# Antibody edits against a cyanobacterial YlxR family protein

The target is a YlxR family protein from Cyanophyceae: MKPQHRRCLSCRKVAPKNEFWRIVRVYPSRQIQLDQGMGRSAYLCPQASCLQAARQKNRLGRALKAPVPDAVYEQLLARLVHSV

The starting Fv, numbered sequentially along each chain: VH: QVQLQQSDAELVKPGASVKISCKASGYDITYSDIHWAKQKPEQGLEWIGYIEPYNGKTKYNEKFKGKATLTADKSSSTAYMQLNSLTSEDSAVYFCKRFWSDHWGQGTTLTVSS VL: DIQMTQSPASLSVSVGETVTITCRASENIKNVLAWYQQKQGKSPQLLVYAANFLNDGVPSRFSGSGSGTQYSLKINSLQSEDFGSYYCQHEGPLSHTFGGGTRLEIK

Structure prediction before any mutation:
């Protein structure tokens, strides 16, 4: 994979990392946050199908090796619904 | 194996209150929002509200504010819905479900009868 | 609040026919739409999520389509076990609305 490229956790698309949402399990607190922070990370395309598939299959929880609160999915959903 | 088990059917008089439970097993309820829906006989589904067991935060359909109160007990893995000031319009089957999930409780039938 | 208008309210059809049920949203819901099947006396079962993705275990004769404000559930080659009620739902950050439902009866 090229430098600065990442893969969507749901659809497996490879693209520059700035095309994805980044979800981070922050070191050392292990809290889940969006966009920023140091720690284990996963990437998703900013679209409903990839977000819902990740929730349905618990892909974020498995990739981050931590429970992911539904509030995280709701925050990403809010970005999607409000984007123009 | 994820399962949501609801409390048994209730028969109550007008003006009373009831508390319906939704016990989760097979996963950690703490991080999963629990939604509730109402279905009157031979009618459609109506969203009531949800609770985030993690922090106790709730959101309600405006129609059900003052009627329904949602709580959760993380230690027993159980979500609750209390319905107050019951009338015959509250007779329905009530479901709990997980957010964006194919897991629903089996339903709790409430009959409000004079 | 987002309103979901589902049609038709009921259908009477024969085994082997093709059925289309529609949901219209009062505003663009960005494919955040699910379809459920409910048998009498049972809880709803998820058929489709994100407008057009089949839930695991759902027969391929079911399909979802649409975008924006218009969405459809199609059942090809209807089977006897497909009778029951069908609902769409939008589960968004600001609105959690079910369609009015469609009762599918076997003729």
């Amino acid at each position: 994979m090229k430098p600065q490229h990442r893969r969507c956790l749901s659809c497996r698309k490879v693209a520059p990392k700035n095309e994805f949402w980044r979800i981070v399990r922050v070191y050392p607190s292990r809290q889940i946050q969006l966009d920023q922070g140091m720690g284990r990370s996963a990437y998703l395309c900013p679209q409903a199908s990839c977000l819902q598939a990740a929730r349905q299959k618990n892909r974020l929880g498995r990739a981050l090796k931590a429970p992911v609160p539904d509030a995280v999915y709701e925050q990403l959903l809010a970005r999607l619904v409000h984007s123009v | 194996q994820v399962q949501l088990q609801q409390s048994d059917a209730e028969l109550v008089k007008p003006g009373a209150s009831v508390k319906i439970s939704c016990k989760a097993s097979g996963y950690d309820i703490t991080y999963s929002d629990i939604h509730w829906a109402k279905q009157k006989p031979e009618q459609g589904l109506e969203w009531i509200g949800y609770i985030e067991p993690y922090n106790g935060k709730t959101k309600y359909n405006e129609k059900f504010k003052g009627k329904a109160t949602l709580t959760a007990d993380k230690s027993s893995s159980t979500a609750y819905m209390q319905l107050n000031s019951l009338t015959s319009e509250d007779s329905a089957v009530y479901f709990c479900k997980r957010f964006w999930s194919d897991h629903w409780g089996q339903g709790t039938t409430l009959t409000v009868s004079s | 609040d987002i309103q979901m208008t589902q049609s038709p309210a009921s259908l009477s059809v024969s085994v082997g026919e093709t059925v289309t049920i529609t949901c219209r949203a009062s505003e663009n819901i960005k494919n955040v739409l699910a379809w459920y099947q409910q048998k009498q006396g049972k809880s709803p079962q998820l058929l489709v999520y994100a407008a057009n993705f089949l839930n695991d275990g759902v027969p391929s004769r079911f399909s979802g389509s649409g975008s924006g404000t218009q969405y459809s559930l199609k059942i090809n080659s209807l089977q006897s076990e497909d009778f029951g009620s069908y609902y769409c739902q939008h589960e968004g950050p600001l609105s959690h609305t079910f369609g009015g439902g469609t009762r599918l009866e076997i003729k």

All structures and effects come from computational predictions of the interface, and none is measured.

## VH 99 and the VL loops

The first mutant changes VH arginine 98 to lysine, VH phenylalanine 99 to aspartate, VL valine 32 to phenylalanine and VL phenylalanine 53 to tyrosine. On the target, the old residues respectively sit near Arg55, cover Asp70 and Glu74, touch Leu77 and touch Ser49. Predicted binding is much weaker, with no reliable pose. VH Asp99 may be repelled by the acidic pair.

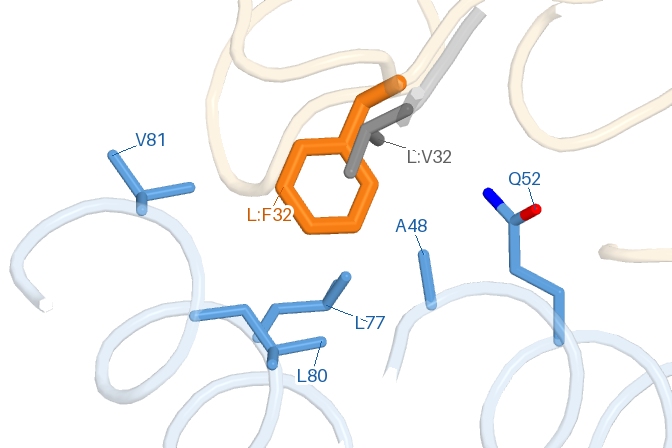
VL valine 32 to phenylalanine near target Leu77, with old side chains gray, new ones orange and target residues blue. Here and below, any dashes link polar atoms that lie close in one sampled model; some don't hold up in repeat predictions, and the text doesn't count them.

VL asparagine 31 to aspartate comes with VL proline 93 to valine. The asparagine grazes target Ala48 and Gln52; the proline rests on Leu77 and Val81. The pair is predicted to strengthen binding and becomes the template. VL Val93 lies against target Leu77 and Ala78, a suitably nonpolar patch, but hydrogen bonds disappear elsewhere and the contacts leave the gain unexplained.

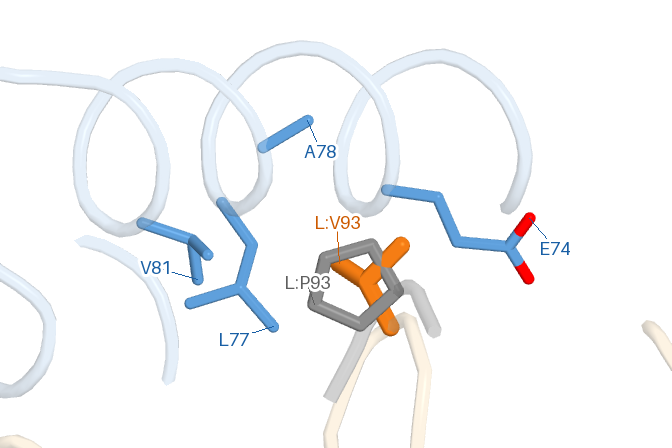
VL proline 93 to valine, with target Leu77, Ala78 and Val81.

## Around VH 100

The next edits are VH tryptophan 100 to phenylalanine and VH serine 101 to threonine. The tryptophan contacts target Leu51, Gln52, Arg55 and Leu77; the serine brushes Arg55 and Gln56. Predicted binding is essentially unchanged, and the template stays. VH Phe100 keeps the same partners and VH Thr101 meets target Arg55, suggesting that a smaller ring suffices.

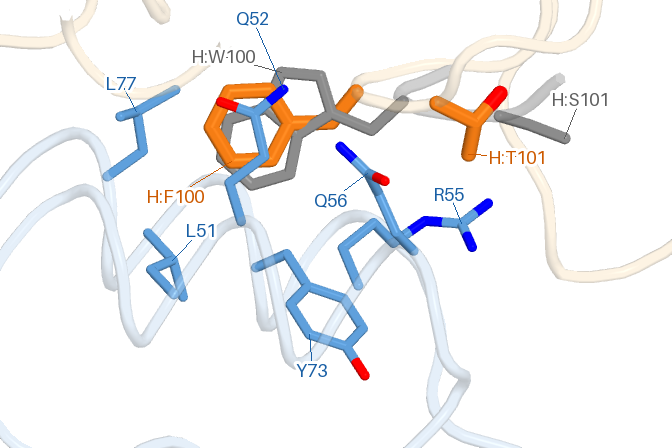
VH tryptophan 100 to phenylalanine and serine 101 to threonine, with target Leu51, Gln52, Arg55 and Leu77.

VH glutamate 52 to histidine removes a negative charge near target Glu74, while VH tryptophan 100 to leucine replaces the ring on Leu51 and Leu77. This mutant is predicted to bind far more weakly. VH His52 finds no stable partner, and VH Leu100 holds only target Gln52 and Arg55. Losing the nonpolar contacts may be costly in this setting.

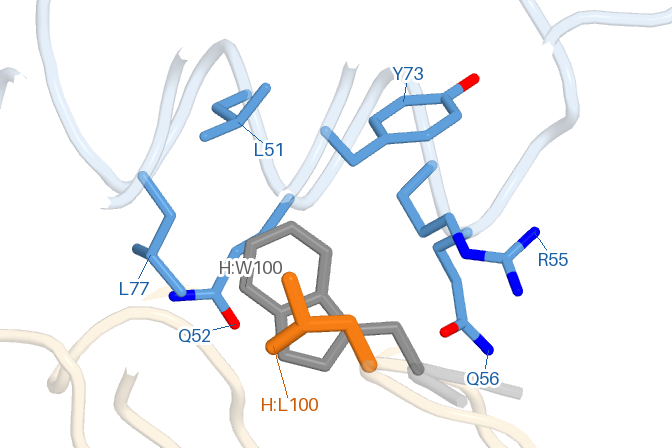
VH tryptophan 100 to leucine, with target Leu51, Gln52, Arg55 and Leu77.

Another mutant combines VH serine 32 to leucine, VH tryptophan 100 to arginine, VL tyrosine 49 to glycine and VL phenylalanine 53 to tyrosine. The tryptophan lies on target Arg55, the tyrosine on Ala53 and Gln56; the others make glancing contact. Predicted binding drops sharply and the pose is uncertain, perhaps because arginine faces arginine and glycine leaves a gap.

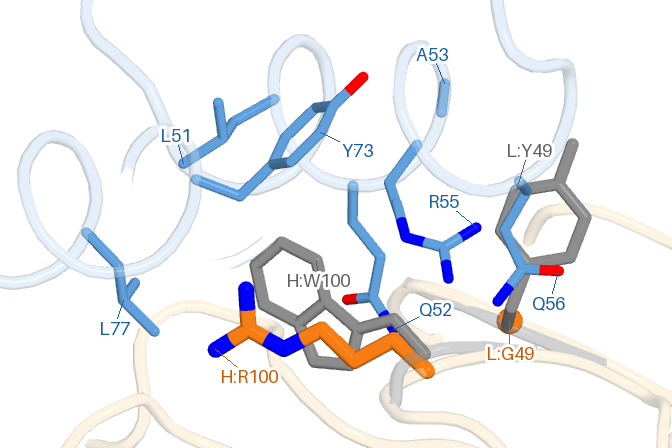
VH tryptophan 100 to arginine and VL tyrosine 49 to glycine, overlaid on the template pose near target Arg55 and Gln56.

VH aspartate 33 to arginine and VH phenylalanine 99 to tryptophan alter residues on target Asp70. They accompany VL tyrosine 49 to histidine, at target Ala53 and Gln56, and VL valine 93 to asparagine, at Leu77 and Ala78. The set is predicted to weaken binding greatly. Yet VH Arg33 forms a salt bridge with target Glu74 and VH Trp99 adds Tyr73 and Leu77, so the contacts offer little explanation.

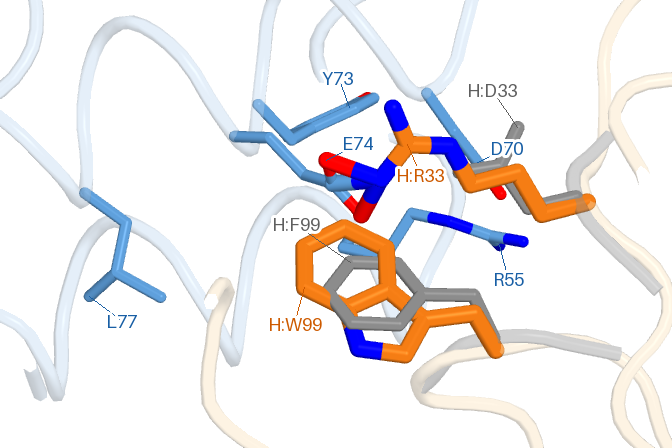
VH phenylalanine 99 to tryptophan and aspartate 33 to arginine, with target Asp70, Tyr73 and Glu74.

VH tryptophan 100 to leucine returns, paired with VL leucine 33 to lysine, whose old side chain just reaches target Gln52. Much weaker binding is predicted, without a dependable pose. VL position 33 usually points into the antibody's core, where a charge could unsettle the loop.

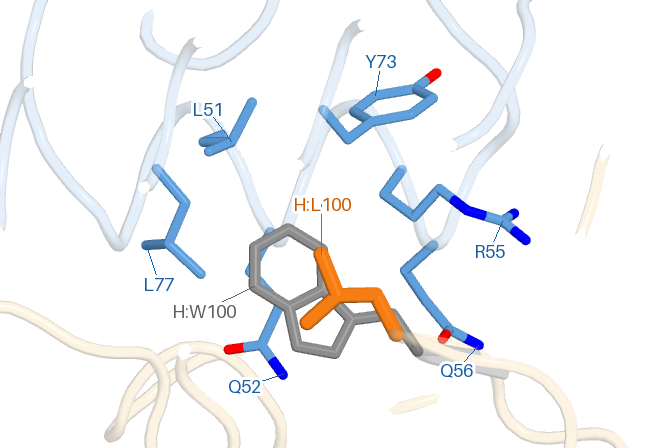
VH tryptophan 100 to leucine, with target Gln52, Arg55 and Leu77.

Next come VH tyrosine 50 to phenylalanine, VH tryptophan 100 to tyrosine, VL aspartate 56 to asparagine and VL glycine 92 to asparagine. Besides the tryptophan's packing, the old residues respectively skim target Glu74, form a salt bridge with Lys57 and skim Leu77. The mutant is predicted to bind much more weakly, and its placement is unclear. Losing the salt bridge may contribute.

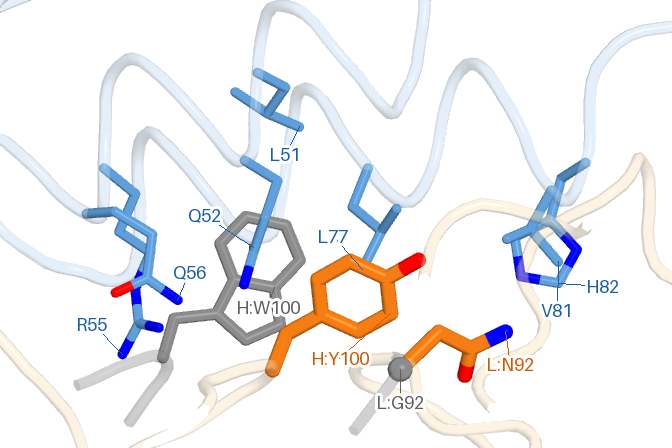
VH tryptophan 100 to tyrosine and VL glycine 92 to asparagine, with target Arg55, Leu77 and Val81.

## The VH loops and the VL flank

VH glutamate 52 to phenylalanine and VH phenylalanine 99 to threonine change residues near target Glu74. With them, VL lysine 30 to glutamine replaces a hydrogen bond donor to the target's Leu80 backbone, and VL aspartate 56 to threonine removes Lys57's partner. Predicted binding falls steeply, with no trustworthy pose. Threonine probably covers less of the helix than the ring does.

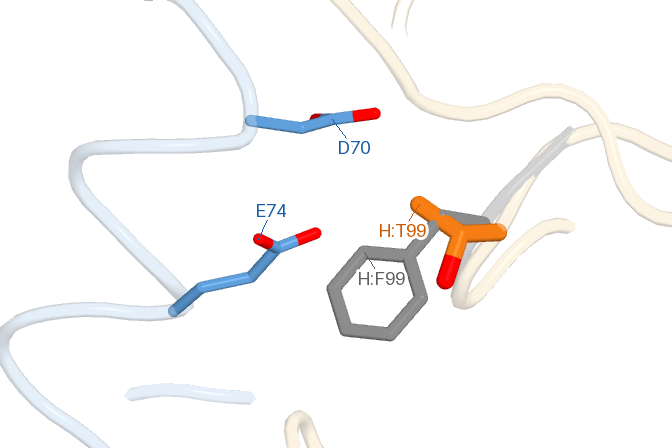
VH phenylalanine 99 to threonine, overlaid on the template pose beside target Asp70 and Glu74.

VH tyrosine 31 to asparagine removes a ring from target Pro67 and Pro69. It joins VH aspartate 33 to arginine, at target Asp70, VL tyrosine 49 to glutamine, at Ala53 and Gln56, and VL glycine 92 to valine, near Leu77. Predicted binding holds about level, so the template stays. The pose shifts: VH Arg33 pairs with target Glu74, VH Arg98 with Asp70, and VL Val92 covers Leu77 and Val81. These gains may offset lost packing.

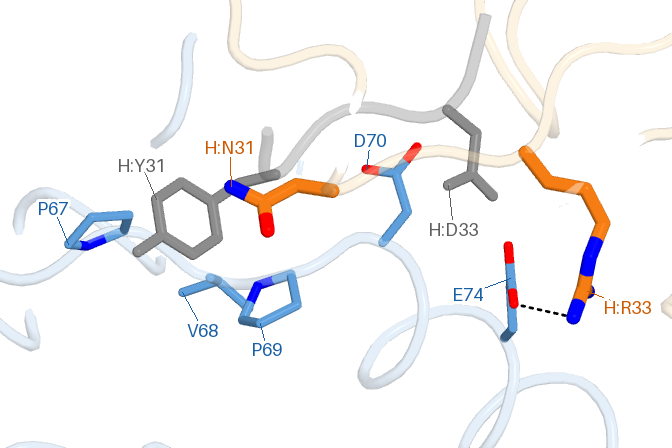
VH tyrosine 31 to asparagine and aspartate 33 to arginine, with target Pro67, Pro69, Asp70 and Glu74.

VH tyrosine 31 to asparagine recurs with VH arginine 98 to lysine, VH phenylalanine 99 to threonine and VL aspartate 56 to asparagine. The originals face the target's prolines, Arg55, acidic pair and Lys57, respectively. This combination is predicted to weaken binding severely, leaving the pose unresolved. Shedding both rings and a salt bridge is plausibly too much.

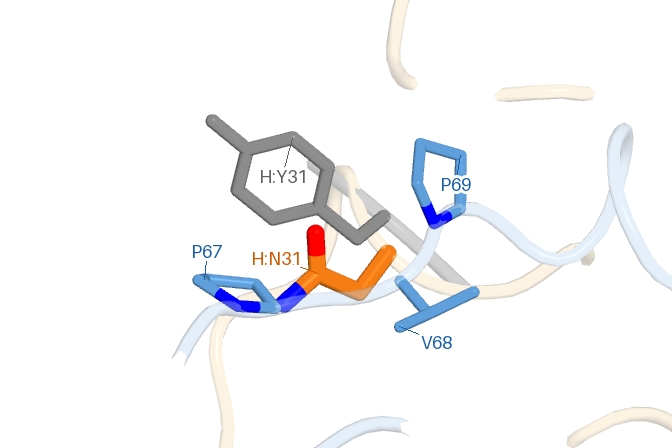
VH tyrosine 31 to asparagine, overlaid on the template pose beside target Pro67 and Pro69.

VH tyrosine 31 to arginine and VL tyrosine 49 to leucine replace the rings on the target's prolines and on Ala53 and Gln56. Binding is predicted to be far weaker, and no convincing pose emerges. Neither replacement offers the broad ring that may suit these surfaces.

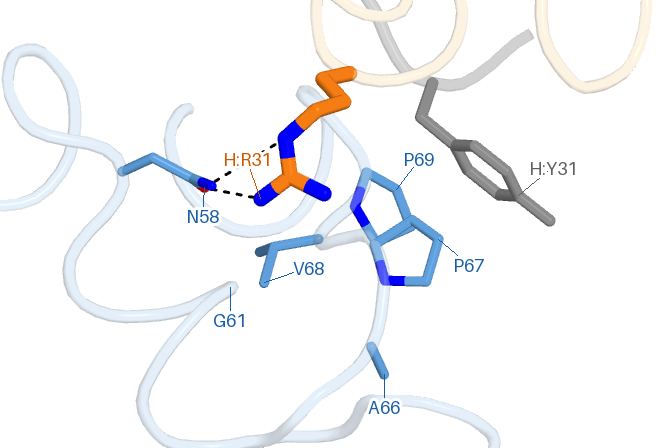
VH tyrosine 31 to arginine, with target Pro67, Val68 and Pro69.

VL tyrosine 49 to leucine now accompanies VL valine 32 to histidine; the valine lightly touches target Ala48, Gln52 and Leu77. The predicted loss of binding is again large, with an uncertain pose. The shared leucine is a suspect, though it is never tested alone.

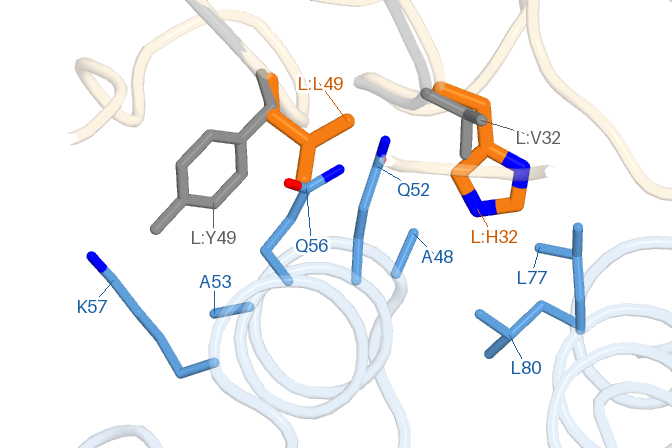
VL tyrosine 49 to leucine and valine 32 to histidine, overlaid on the template pose near target Gln56 and Leu77.

## Facing Asp70, Glu74 and Arg55

VH aspartate 33 to serine and VH glutamate 52 to histidine remove negative charges near target Asp70 and Glu74. They come with VH tryptophan 100 to isoleucine, at target Arg55 and Leu77, and VL phenylalanine 53 to glutamate, at the edge of Ser49. The mutant is predicted to bind more tightly and becomes the template. VH Ser33 hydrogen bonds to target Asp70, VH His52 to the Val68 backbone, and VH Ile100 moves to Asn58 and Tyr73. VL Glu53 rests on target Ser49. Reduced repulsion may help, although earlier mutants show that removing either charge guarantees nothing.

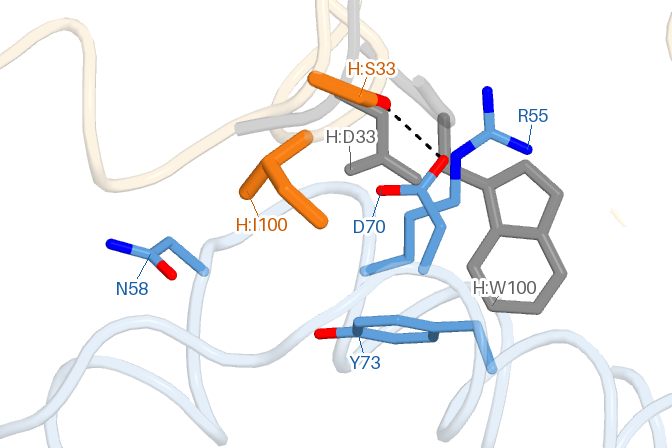
VH tryptophan 100 to isoleucine and aspartate 33 to serine near target Asn58, Asp70 and Tyr73, with the old binder overlaid on the new pose.

The following mutant takes VH tyrosine 31 to leucine, VH serine 33 to aspartate, VH histidine 52 to asparagine and VL aspartate 31 to serine. The old residues respectively cover target Gly61, Ala66 and Pro67, bond to Asp70, bond to Val68 and graze Ala48. It is predicted to bind far more weakly, with no settled pose. Renewed repulsion from target Asp70 is one possible cause.

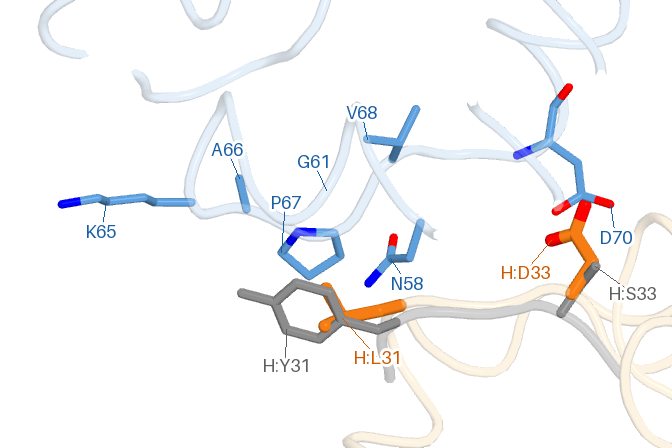
VH tyrosine 31 to leucine and serine 33 to aspartate, overlaid on the template pose near target Pro67 and Asp70.

VH tyrosine 54 to glutamine, VH isoleucine 100 to leucine, VH serine 101 to glycine and VL serine 95 to proline arrive together. The tyrosine touches target Pro67, the isoleucine Asn58 and Tyr73, and the VH serine bonds to the Arg55 and Gln56 backbone; the VL serine has no lasting contact. The edits are predicted to strengthen binding and are kept. Of the new residues, only VH Leu100 steadily touches the target, at Gln52, Arg55 and Leu77. Elsewhere, VH Asp102 gains a salt bridge with target Arg55, and VH Ser33 bonds to Glu74. Glycine may let the loop resettle, which could explain why leucine fares differently here.

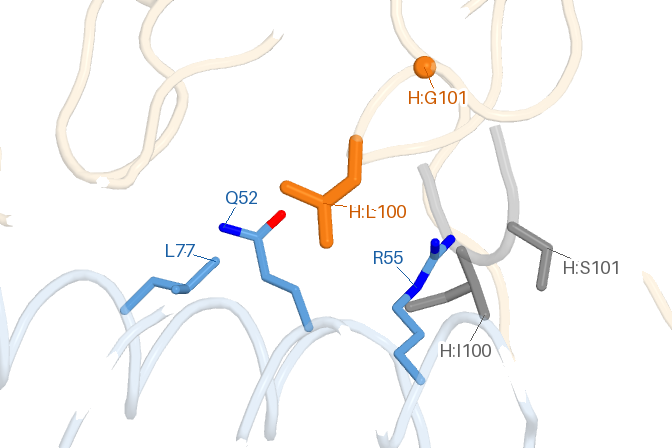
VH isoleucine 100 to leucine and serine 101 to glycine near target Gln52, Arg55 and Leu77, with the old binder overlaid on the new pose.

## The whole interface

This mutant is the best overall, predicted to bind far more tightly than the start: VH: QVQLQQSDAELVKPGASVKISCKASGYDITYSSIHWAKQKPEQGLEWIGYIHPQNGKTKYNEKFKGKATLTADKSSSTAYMQLNSLTSEDSAVYFCKRFLGDHWGQGTTLTVSS VL: DIQMTQSPASLSVSVGETVTITCRASENIKDVLAWYQQKQGKSPQLLVYAANELNDGVPSRFSGSGSGTQYSLKINSLQSEDFGSYYCQHEGVLPHTFGGGTRLEIK

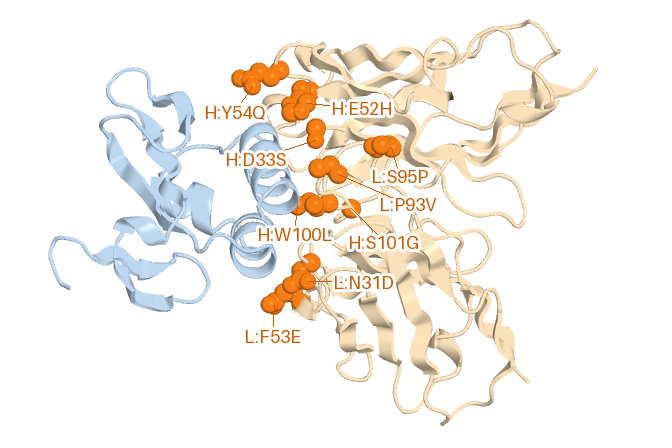
The final complex, with the target pale blue, the binder pale orange and side chains that differ from the start as orange spheres.

Because edits always come in groups, preferences at single positions are inferences. The predictions favor a nonpolar center: VH Phe99 across target Asp70, Tyr73, Glu74 and Leu77, VH Leu100 on Gln52, Arg55 and Leu77, and VL Val32 and Val93 around Val81. Aromatic rings suit the flanks, with VH Tyr31 on the target's prolines and VL Tyr49 on Gln52, Ala53 and Gln56.

The target's acidic pair appears to prefer neutral hydrogen bond donors such as VH Ser33 and His52. Its Arg55 and Lys57 take acidic partners, VH Asp102 and VL Asp56, while VL Lys30 bonds to the target backbone at Leu80 and Ser83.

The predictions discourage acids facing target Asp70 and Glu74, and every mutant that replaces VH Phe99 or VL Asp56 is predicted to bind much more weakly. They also suggest judging each edit with its neighbors, since VH His52 and Leu100 appear together in both a much poorer mutant and the best design.